Our starting design is an antibody Fv, a heavy and a light variable domain, set against a CRM domain-containing protein from Desulfurococcaceae.

Target: MRKKERKVGEVLSEPARVRLGKNGINENVLNEIKRHLDEEKIIKVKVLKSLIKMGYEVNQVAEEVASALNAEIIDVRGHTFTLRSKPKRS

Starting design: VH: EVQLVESGGGLVQPGGSLRLSCAASGFTLSSYVMHWVRQAPGKGLEWVGAILASDGITNYADSVKGRFTISADTSKNTAYLQMNSLRAEDTAVYYCAREEKTGRVRYFDYWGQGTLVTVSS VL: DIQMTQSPSSLSASVGDRVTITCRASQVIFDYLAWYQQKPGKAPKLLIYAASSLQSGVPSRFSGSGSGTDFTLTISSLQPEDFATYYCQQSFLASFTFGQGTKVEIK

Folding the sequences together gives this model.
């Protein structure tokens, strides 16, 4: 039940935990992503086609979410991106 | 020369339906994302939903999801708001607005004059 | 939803006054903010987009500043035609919400 870091290869091979749809990025979705980052340190997020068709590009969504949550982007592929918690420093 | 003209507002009973129109001129509707924004009497602005007119892709505020449907007829250069299961809290002036984009920032550069919907017994 | 809180709800001012209106977002929205002016019985009119960019045709006495969560609309010298209600609006990643408005009244 302890926090357990998931391996990058595990996360990259699994379905996304969170989906970003045409409702955009709201406080609930960001909090959900943040909770996964706090608990497991890595999360895969899928950007649904409806959001992409509205003119939102996957790597830009990844950059804005990562910046809002102070997280590192470790993968962008297809319509998904994967974030990792940044290490705490001095 | 960009103009948006809403029509179709009126008095309707709770549970009823109404369809609003937003006729566009001076630009091609299919090149834009169009929005509906409403304002209850004496209150502020509330976003209702959007449509990418070329593809028919829509997005809705939670308060209207499942009851309202946005559509577009690009051959008539017109967007529509179908409102079903109307409630008293849906009473408002309904505006349509055109989305403009600079970089990734989106904003509403042209608005129609609005059409009043009153939901009352 | 991202909450947008404006301050004050209303204010009274005289022609020539400097007017400042603030808008606070419940989360970081970077510069994804616009300001609108609305006169009674009229549609809103865009003033500022991207937090600080002045829309074409809008007088230079209007300015916007801020980023992140705290934003300000300033009217450097209030004119008679500026008595209206002002709204901020966020557009972060397909989410759209307005502040509750600030009414600027003649003193």
């Amino acid at each position: 039940m302890r926090k357990k870091e998931r391996k990058v290869g595990e996360v990259l091979s699994e379905p996304a935990r969170v989906r970003l749809g045409k409702n955009g990025i709201n406080e609930n979705v960001l909090n959900e992503i943040k909770r996964h980052l706090d608990e497991e340190k890595i999360i895969k997020v899928k950007v649904l086609k409806s959001l992409i068709k509205m003119g939102y590009e996957v790597n830009q969504v990844a950059e804005e979410v990562a910046s809002a949550l102070n997280a590192e982007i470790i993968d962008v592929r297809g319509h998904t991106f994967t974030l990792r918690s940044k290490p705490k420093r001095s | 020369e960009v103009q948006l003209v809403e029509s179709g507002g009126g008095l309707v009973q709770p549970g009823g339906s109404l369809r609003l129109s937003c006729a566009a001129s001076g630009f091609t509707l299919s090149s834009y994302v169009m929005h509906w924004v409403r304002q209850a009497p004496g209150k502020g602005l509330e976003w209702v939903g959007a449509i990418l007119a070329s593809d028919g892709i829509t997005n809705y505020a939670d308060s209207v999801k499942g009851r309202f449907t946005i559509s577009a007829d690009t051959s008539k250069n017109t967007a529509y708001l179908q409102m079903n299961s109307l409630r008293a809290e849906d009473t408002a002036v309904y505006y349509c607005a055109r989305e403009e984009k600079t970089g990734r920032v989106r904003y509403f550069d042209y608005w129609g004059q609005g059409t009043l919907v009153t939901v009352s017994s | 939803d991202i909450q947008m809180t404006q301050s004050p709800s209303s204010l009274s001012a005289s022609v020539g006054d400097r007017v400042t209106i603030t808008c606070r977002a419940s989360q970081v929205i970077f510069d994804y903010l616009a300001w609108y002016q609305q006169k009674p019985g009229k549609a809103p009119k865009l003033l500022i987009y991207a937090a600080s960019s002045l829309q074409s045709g809008v007088p230079s006495r209007f300015s916007g500043s801020g980023s992140g969560t705290d934003f300000t609309l300033t009217i450097s010298s209030l004119q008679p035609e500026d008595f209206a209600t002002y709204y901020c609006q966020q557009s972060f990643l397909a989410s759209f919400t307005f502040g509750q408005g600030t009414k600027v009244e003649i003193k």

Every structure and outcome here is a computer's prediction, with no laboratory measurement behind it. Numbering runs sequentially along each chain. Binder residues are marked heavy or light, and unmarked ones are the target's.

Heavy Ile57 lies against Ser50, Lys53 and Met54 on a target helix. Heavy Arg106 hydrogen-bonds to the loop that follows, and heavy Arg104 reaches Gln60 on the next helix. Along that helix, light Tyr32, Phe92 and Leu93 gather around Glu64, while light Phe30 covers Ser67 and Ala68. Each trial makes swaps in the baseline, the best design so far.

## Trial 1

We begin with light F30K/F92Y. Light Phe30 rests on Ser67 and Ala68, and light Phe92 on Glu64.

On this prediction, the pair would make binding weaker. The variant cannot be placed reliably, so we have no new contacts to read. Adding a charge and a hydroxyl may spoil contacts that suit nonpolar groups.

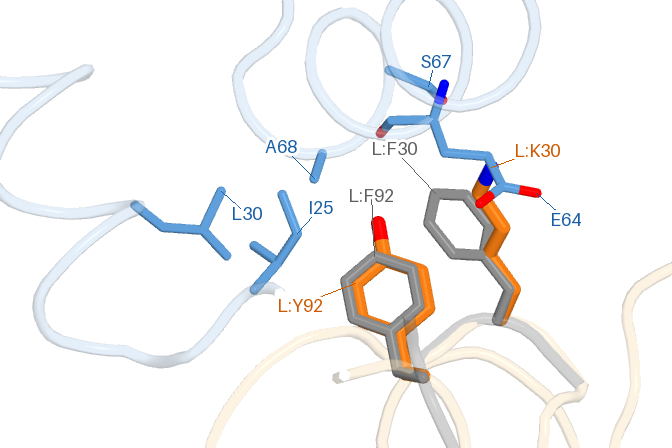
Light F30K/F92Y overlaid on the baseline pose near Glu64, Ser67 and Ala68, with old side chains gray, new ones orange and target residues blue. The close-ups each come from a single predicted structure, whose polar contacts are dashed; the text counts only contacts that most of the models share.

## Trial 2

Next come heavy D55H and light Y32H/L93M/S95D. Heavy Asp55 grazes Lys53, light Tyr32 hydrogen-bonds to Glu64, light Leu93 touches Ile25 and Glu64, and light Ser95 brushes Ile25.

Against the baseline, predicted binding is judged far worse. The docking is uncertain. A shorter histidine may fail to reach Glu64, but any of these swaps could contribute.

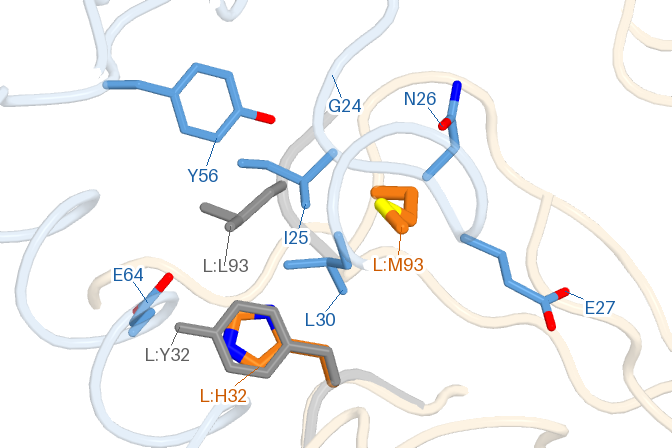
Light Y32H/L93M overlaid on the baseline pose near Ile25, Leu30 and Glu64.

## Trial 3

Now we try heavy R104S with light F30W/Y32L/L93R. Heavy Arg104 touches Gln60, light Phe30 covers Ser67 and Ala68, and light Tyr32 and Leu93 meet Glu64, the leucine also touching Ile25.

In this variant, the modelled bond with the target is weaker than in the baseline. No dependable pose emerges. Light Leu32 cannot hydrogen-bond through its side chain, and light Arg93 would bring charge beside greasy Ile25, so both are suspects.

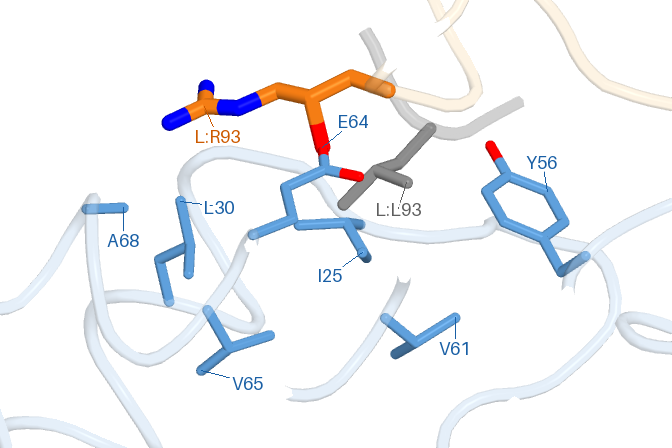
Light L93R among Ile25, Leu30, Glu64 and Val65.

## Trial 4

Here we combine heavy I57F/R104G with light F30W/Y32H. The old residues touch, in order, the Ser50–Met54 patch, Gln60, Ser67 with Ala68, and Glu64.

Under these swaps, predicted affinity moves sharply downward. The binder's position is unresolved. Larger rings may crowd both helices while glycine removes a contact, though we cannot separate those effects.

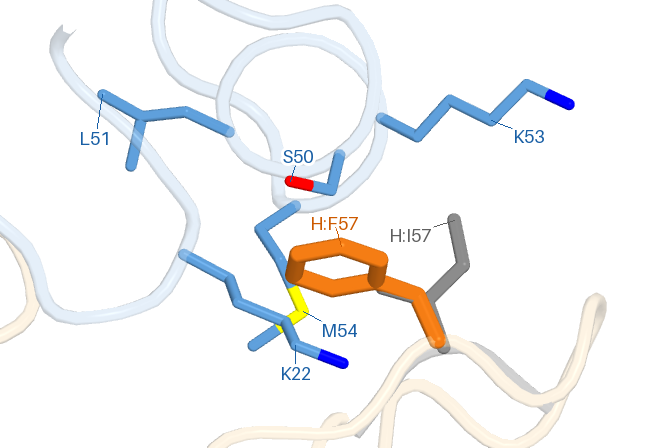
Heavy I57F overlaid on the baseline pose near Ser50, Lys53 and Met54.

## Trial 5

Heavy D55V/I57F changes a single loop. Heavy Asp55 just reaches Lys53, and heavy Ile57 sits against Ser50, Lys53 and Met54.

For this variant, computed affinity falls far below the baseline, with no trustworthy pose. Valine removes a negative charge near a lysine. Heavy Phe57 has also now appeared in two large losses, suggesting that a ring fits poorly here.

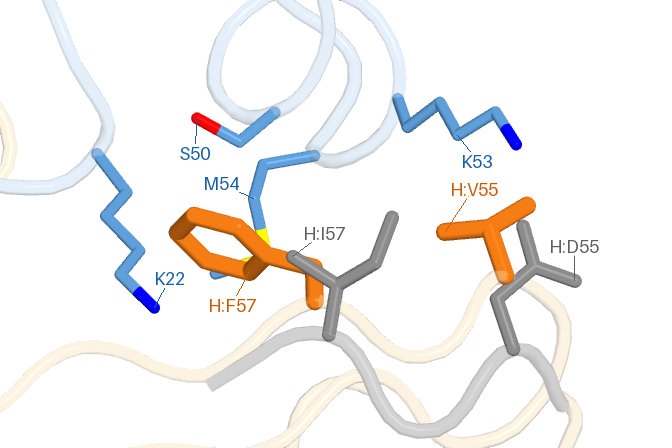
Heavy D55V/I57F overlaid on the baseline pose near Lys53 and Met54.

## Trial 6

Consider heavy R104S/R106F. Heavy Arg104 touches Gln60, while heavy Arg106 lies against Tyr56 and hydrogen-bonds to it and to the backbone of Met54 and Gly55.

Once these swaps are made, the binder is expected to grip far more loosely. Its placement is unclear. Arginine can donate hydrogen bonds to backbone carbonyls exposed at a helix end and phenylalanine cannot, which may explain much of the loss.

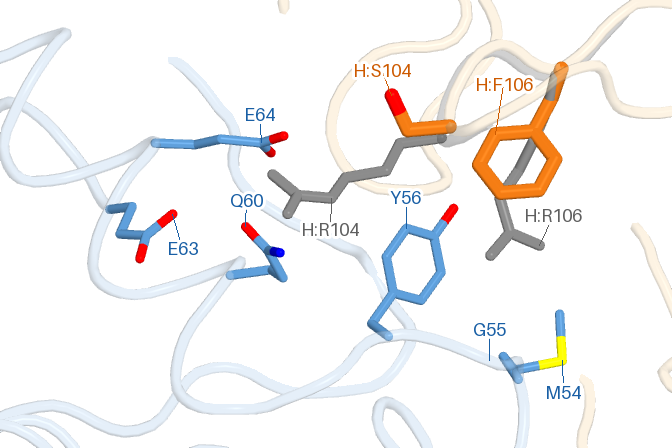
Heavy R104S/R106F overlaid on the baseline pose near Met54, Gly55, Tyr56 and Gln60.

## Trial 7

We turn to heavy L52F with light F92S. Heavy Leu52 skims Lys53 and Met54, and light Phe92 leans on Glu64.

On this prediction, the pair would make binding much stronger, and it becomes the baseline. Heavy Phe52 still only skims its neighbours, and light Ser92 hardly reaches Glu64. Light Phe30 gains contact with Glu64, while light Tyr32 loses its hydrogen bond there. These contacts do not explain so large a gain.

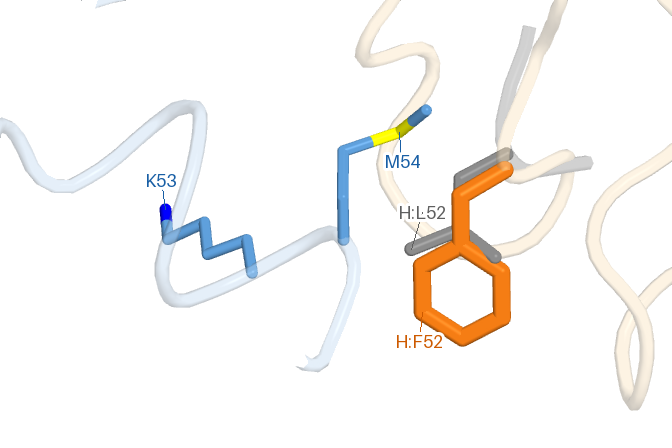
Heavy L52F beside Lys53 and Met54.

## Trial 8

The swaps are heavy I57V/K101Q/R104T and light A94W. Heavy Ile57 covers the Met54 patch, heavy Lys101 hydrogen-bonds to the Gly55 backbone, and heavy Arg104 touches Gln60 and now forms a salt bridge with Glu63. Light Ala94 sits against Ile25 and Tyr56.

Compared with the baseline, modelled binding is judged far worse, and no pose is convincing. Shortened heavy side chains may lose their reach, and tryptophan may not fit where alanine did.

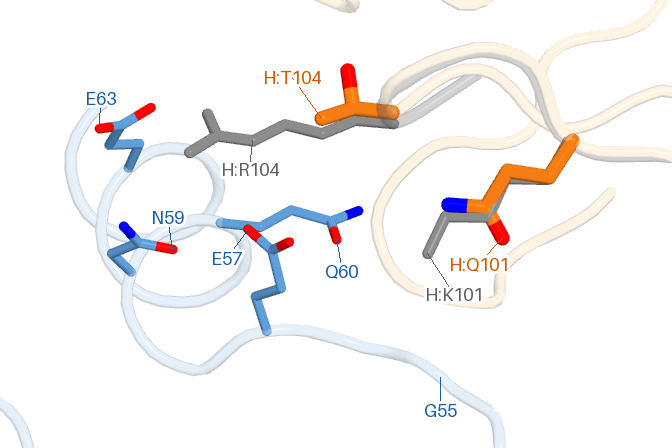
Heavy K101Q/R104T overlaid on the baseline pose near Gly55, Gln60 and Glu63.

## Trial 9

Now take light F30M/S92F. Light Phe30 rests on Glu64 and Ser67, and light Ser92 grazes Glu64.

In this variant, the predicted bond is about as strong as in the baseline, which stays. Light Phe92 regains contact with Glu64, but light Met30 only brushes Ser67. Elsewhere, heavy Asp55 meets Lys53, and heavy Ile57 and Thr58 engage Lys22. Gains and losses may cancel.

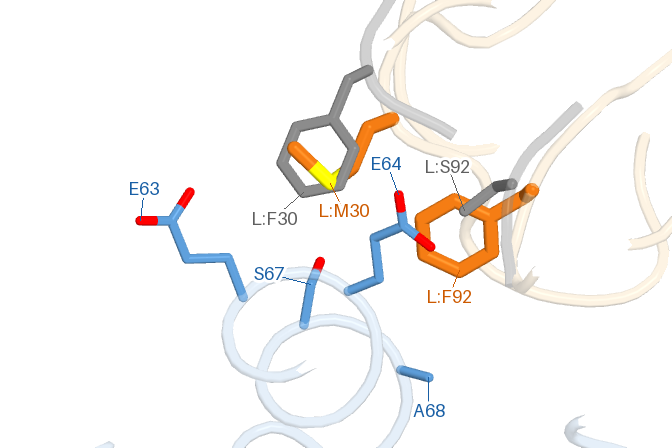
Light F30M/S92F beside Glu64 and Ser67.

## Trial 10

We repeat light F30M/S92F, changing the same residues near Glu64 and Ser67, and add heavy V33I/F52L. Heavy Val33 and Phe52 both skim Met54, the latter also Lys53.

Under these swaps, predicted affinity moves upward, and all are carried forward. Heavy Ile33 and Leu52 settle against Met54, heavy Asp55 forms a salt bridge with Lys53, and heavy Ile57 and Asn59 engage Lys22. Light Phe92 meets Glu64, while light Met30 makes only faint contact.

Because the light pair alone changed little, the heavy pair probably supplies the gain, perhaps by fitting aliphatic side chains more snugly around the methionine. Notice that both swaps from trial 7 are now reversed.

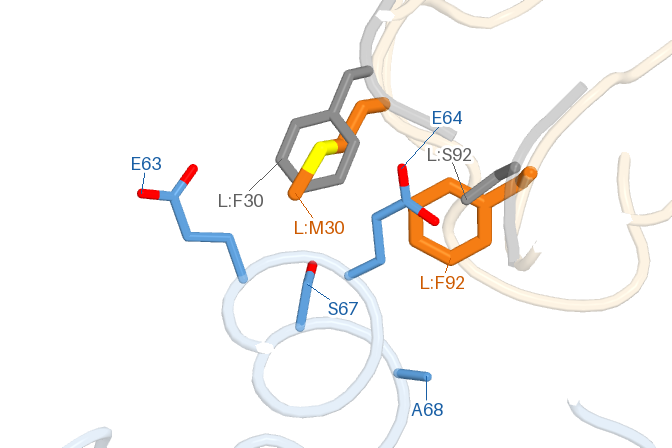
Light F30M/S92F beside Glu63, Glu64 and Ser67.

## Trial 11

Next is heavy R106Y with light A94P. Both old residues touch Tyr56, and heavy Arg106 hydrogen-bonds to it and to the Met54 and Gly55 backbone.

For this variant, expected affinity falls steeply, and the docking is unreliable. As in trial 6, a ring probably cannot reproduce arginine's hydrogen bonds, although proline may also distort the light loop.

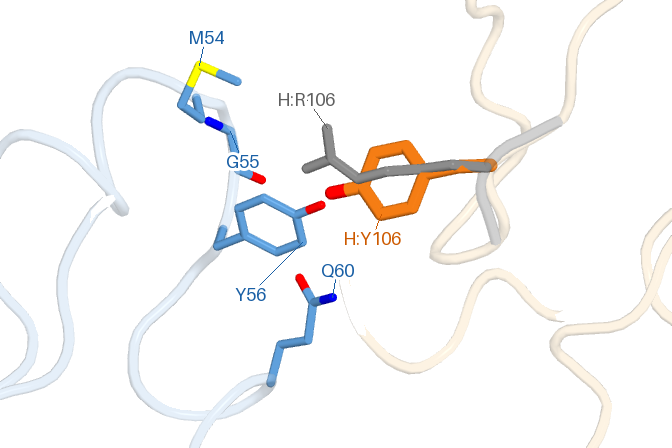
Heavy R106Y overlaid on the baseline pose near Met54, Gly55 and Tyr56.

## Trial 12

Here we pair heavy T58V with light F92S. Heavy Thr58 brushes Lys22, and light Phe92 lies on Glu64.

With these swaps made, the binder is predicted to grip more loosely. Heavy Val58 grazes Lys22 and Asn23, and light Ser92 gives up most of the Glu64 contact. That serine was part of a large gain in trial 7, so either its value depends on its surroundings or the accompanying swaps drive the outcomes.

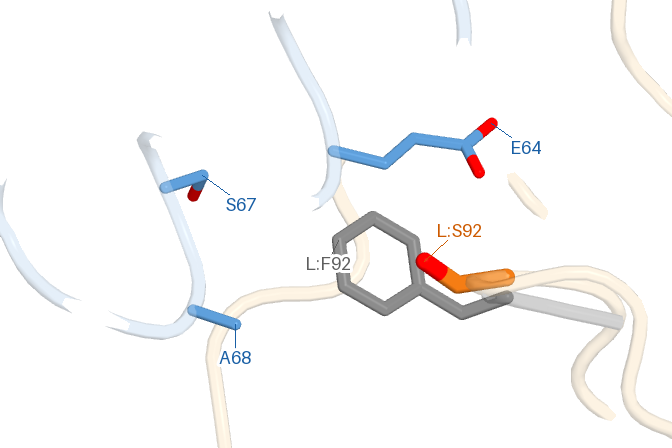
Light F92S near Glu64, Ser67 and Ala68.

## Trial 13

We try heavy N59D/R104G with light V28T/L93P. Heavy Asn59 touches Asn23 and hydrogen-bonds to the Lys22 backbone, heavy Arg104 meets Gln60 and Glu63, and light Val28 skims Ser67. Light Leu93 contacts Ile25 and Val65, and its backbone hydrogen-bonds to Glu64.

On this prediction, the set would make binding much weaker. We get no settled pose. Proline lacks a backbone NH to donate, one plausible cause among several.

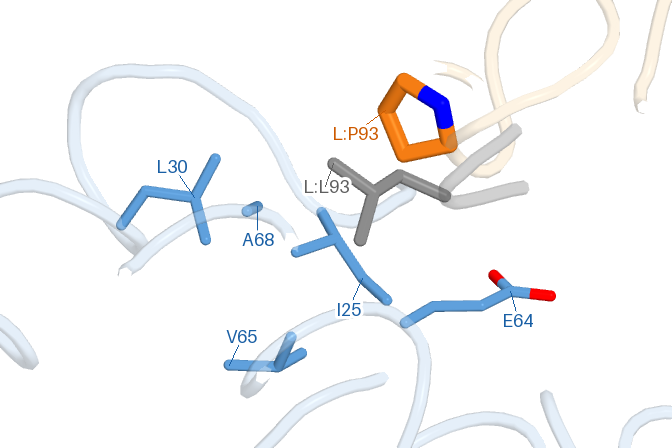
Light L93P overlaid on the baseline pose near Ile25, Glu64 and Val65.

## Trial 14

Now come heavy I57E and light M30F/F92L/F96W. Heavy Ile57 contacts Lys22, Ser50, Lys53 and Met54. Light Met30 skims Glu63, Glu64 and Ser67, light Phe92 rests on Glu64, and light Phe96 brushes Tyr56.

Against the baseline, computed binding is judged far worse, with the pose in doubt. Despite the nearby lysines, glutamate may be costly to bury against Met54, though it is not tested alone.

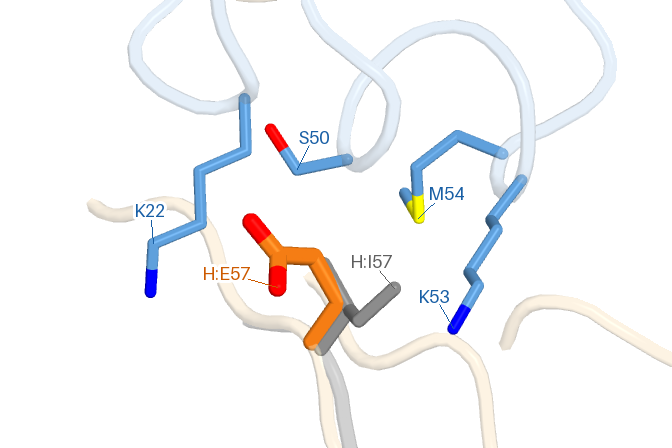
Heavy I57E overlaid on the baseline pose near Lys22, Lys53 and Met54.

## Trial 15

Consider heavy R104N with light S95T. Heavy Arg104 touches Gln60 and pairs with Glu63, while light Ser95 has no consistent partner.

In this variant, the modelled bond is stronger, and it becomes the baseline. Heavy Asn104 gives up the salt bridge but nestles against Tyr56 and Gln60. It hydrogen-bonds to Glu64 and the Glu57 backbone, and through its own backbone to Gln60. Light Thr95 merely grazes Ile25. Light Met30 closes onto Glu64 and Ser67, light Leu93 reaches the target's Leu30, and heavy Lys101 loses its bond to Gly55.

A compact amide that both donates and accepts hydrogen bonds seems to suit this polar spot, although the threonine may share the credit.

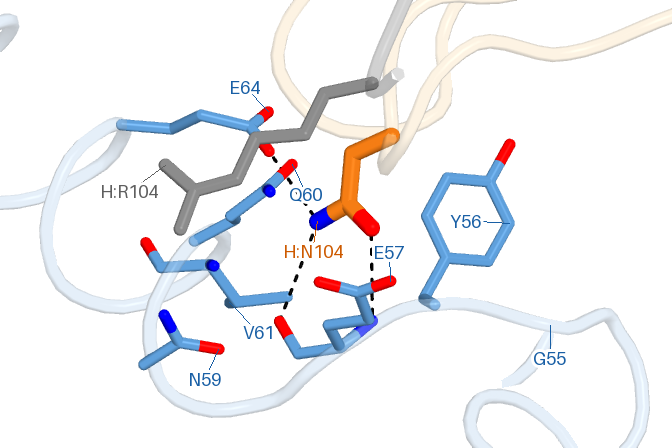
Heavy R104N among Tyr56, Glu57, Gln60 and Glu64.

## Trial 16

Next we have heavy N104Q with light L93G. Heavy Asn104 holds the network just described. Light Leu93 contacts the target's Ile25, Leu30, Glu64 and Val65, with backbone hydrogen bonds to Ile25 and Glu64.

Under these swaps, predicted affinity drops a long way, and the binder cannot be positioned with confidence. Glutamine's extra carbon may misplace the amide, while glycine would leave a hydrophobic patch uncovered.

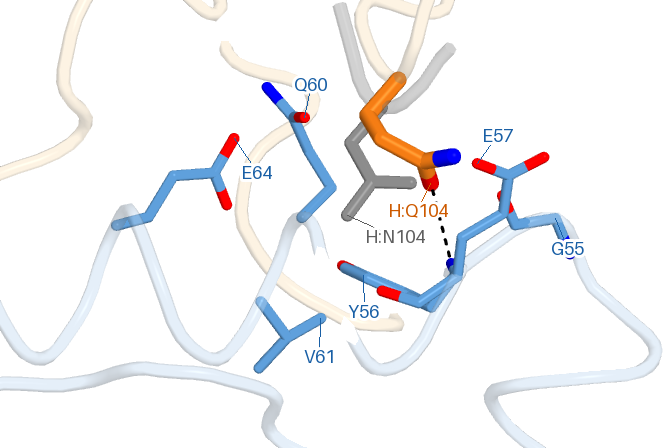
Heavy N104Q near Tyr56, Glu57, Gln60 and Glu64.

## Trial 17

Take heavy D55V with light F92L. Heavy Asp55 forms the salt bridge to Lys53, and light Phe92 lies against Glu64.

For this variant, computed affinity falls. Heavy Val55 has no lasting contact, whereas light Leu92 still meets Glu64 and light Met30 adds Glu63. The lost charge pair is therefore the likelier cause.

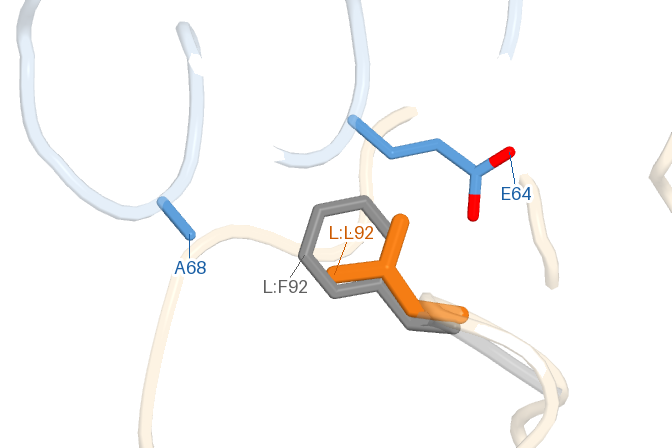
Light F92L beside Glu64 and Ala68.

## Trial 18

Here we make heavy T58R/G103A and light Y32R/L93V. The heavy Thr58 backbone hydrogen-bonds to Lys22, and heavy Gly103 skims Gly55, Glu57 and Gln60. Light Tyr32 hydrogen-bonds to Glu64, and light Leu93 covers the patch around Ile25.

Once these swaps are made, the binder is expected to grip far more loosely, and no reliable pose appears. Valine may be too short for that patch, and light Arg32 may not replace the ring's fit despite its complementary charge.

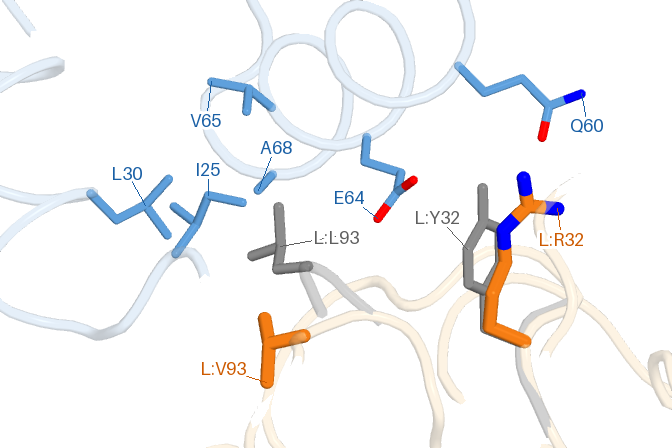
Light Y32R/L93V overlaid on the baseline pose near Ile25, Leu30 and Glu64.

## The resulting design

The best design comes from trial 15 and differs from the start by heavy V33I/R104N and light F30M/S95T. Its interface is modelled with confidence, and its predicted binding is far better than the start's.

Final design: VH: EVQLVESGGGLVQPGGSLRLSCAASGFTLSSYIMHWVRQAPGKGLEWVGAILASDGITNYADSVKGRFTISADTSKNTAYLQMNSLRAEDTAVYYCAREEKTGNVRYFDYWGQGTLVTVSS VL: DIQMTQSPSSLSASVGDRVTITCRASQVIMDYLAWYQQKPGKAPKLLIYAASSLQSGVPSRFSGSGSGTDFTLTISSLQPEDFATYYCQQSFLATFTFGQGTKVEIK

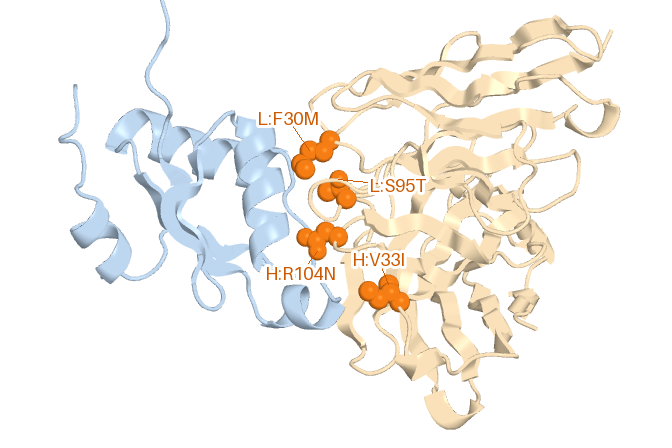
The whole final complex, target pale blue and binder pale orange, with side chains that differ from the start as orange spheres.

So what does this target want? Since swaps always came in groups, our conclusions about single positions are inferences.

Around Met54, the predictions favor aliphatic side chains at heavy 33, 52 and 57, with heavy Asp55 facing Lys53 and heavy Thr58 and Asn59 beside Lys22. At the Met54–Glu57 stretch and the helix beyond, they favor well-placed hydrogen bonding: arginine at heavy 106 and asparagine at heavy 104.

On the light chain, they favor Leu93 against the target's Ile25, Leu30 and Val65, Tyr32 bonding to Glu64, and a small residue at 94 beside Tyr56. Light 30 and 92 are more forgiving, with methionine and phenylalanine serving in the best design.

They argue against rings at heavy 106, a ring or an acid at heavy 57, removing the charge at heavy 55, and replacing light Tyr32 or Leu93. Every variant carrying one of those changes is predicted to bind more weakly.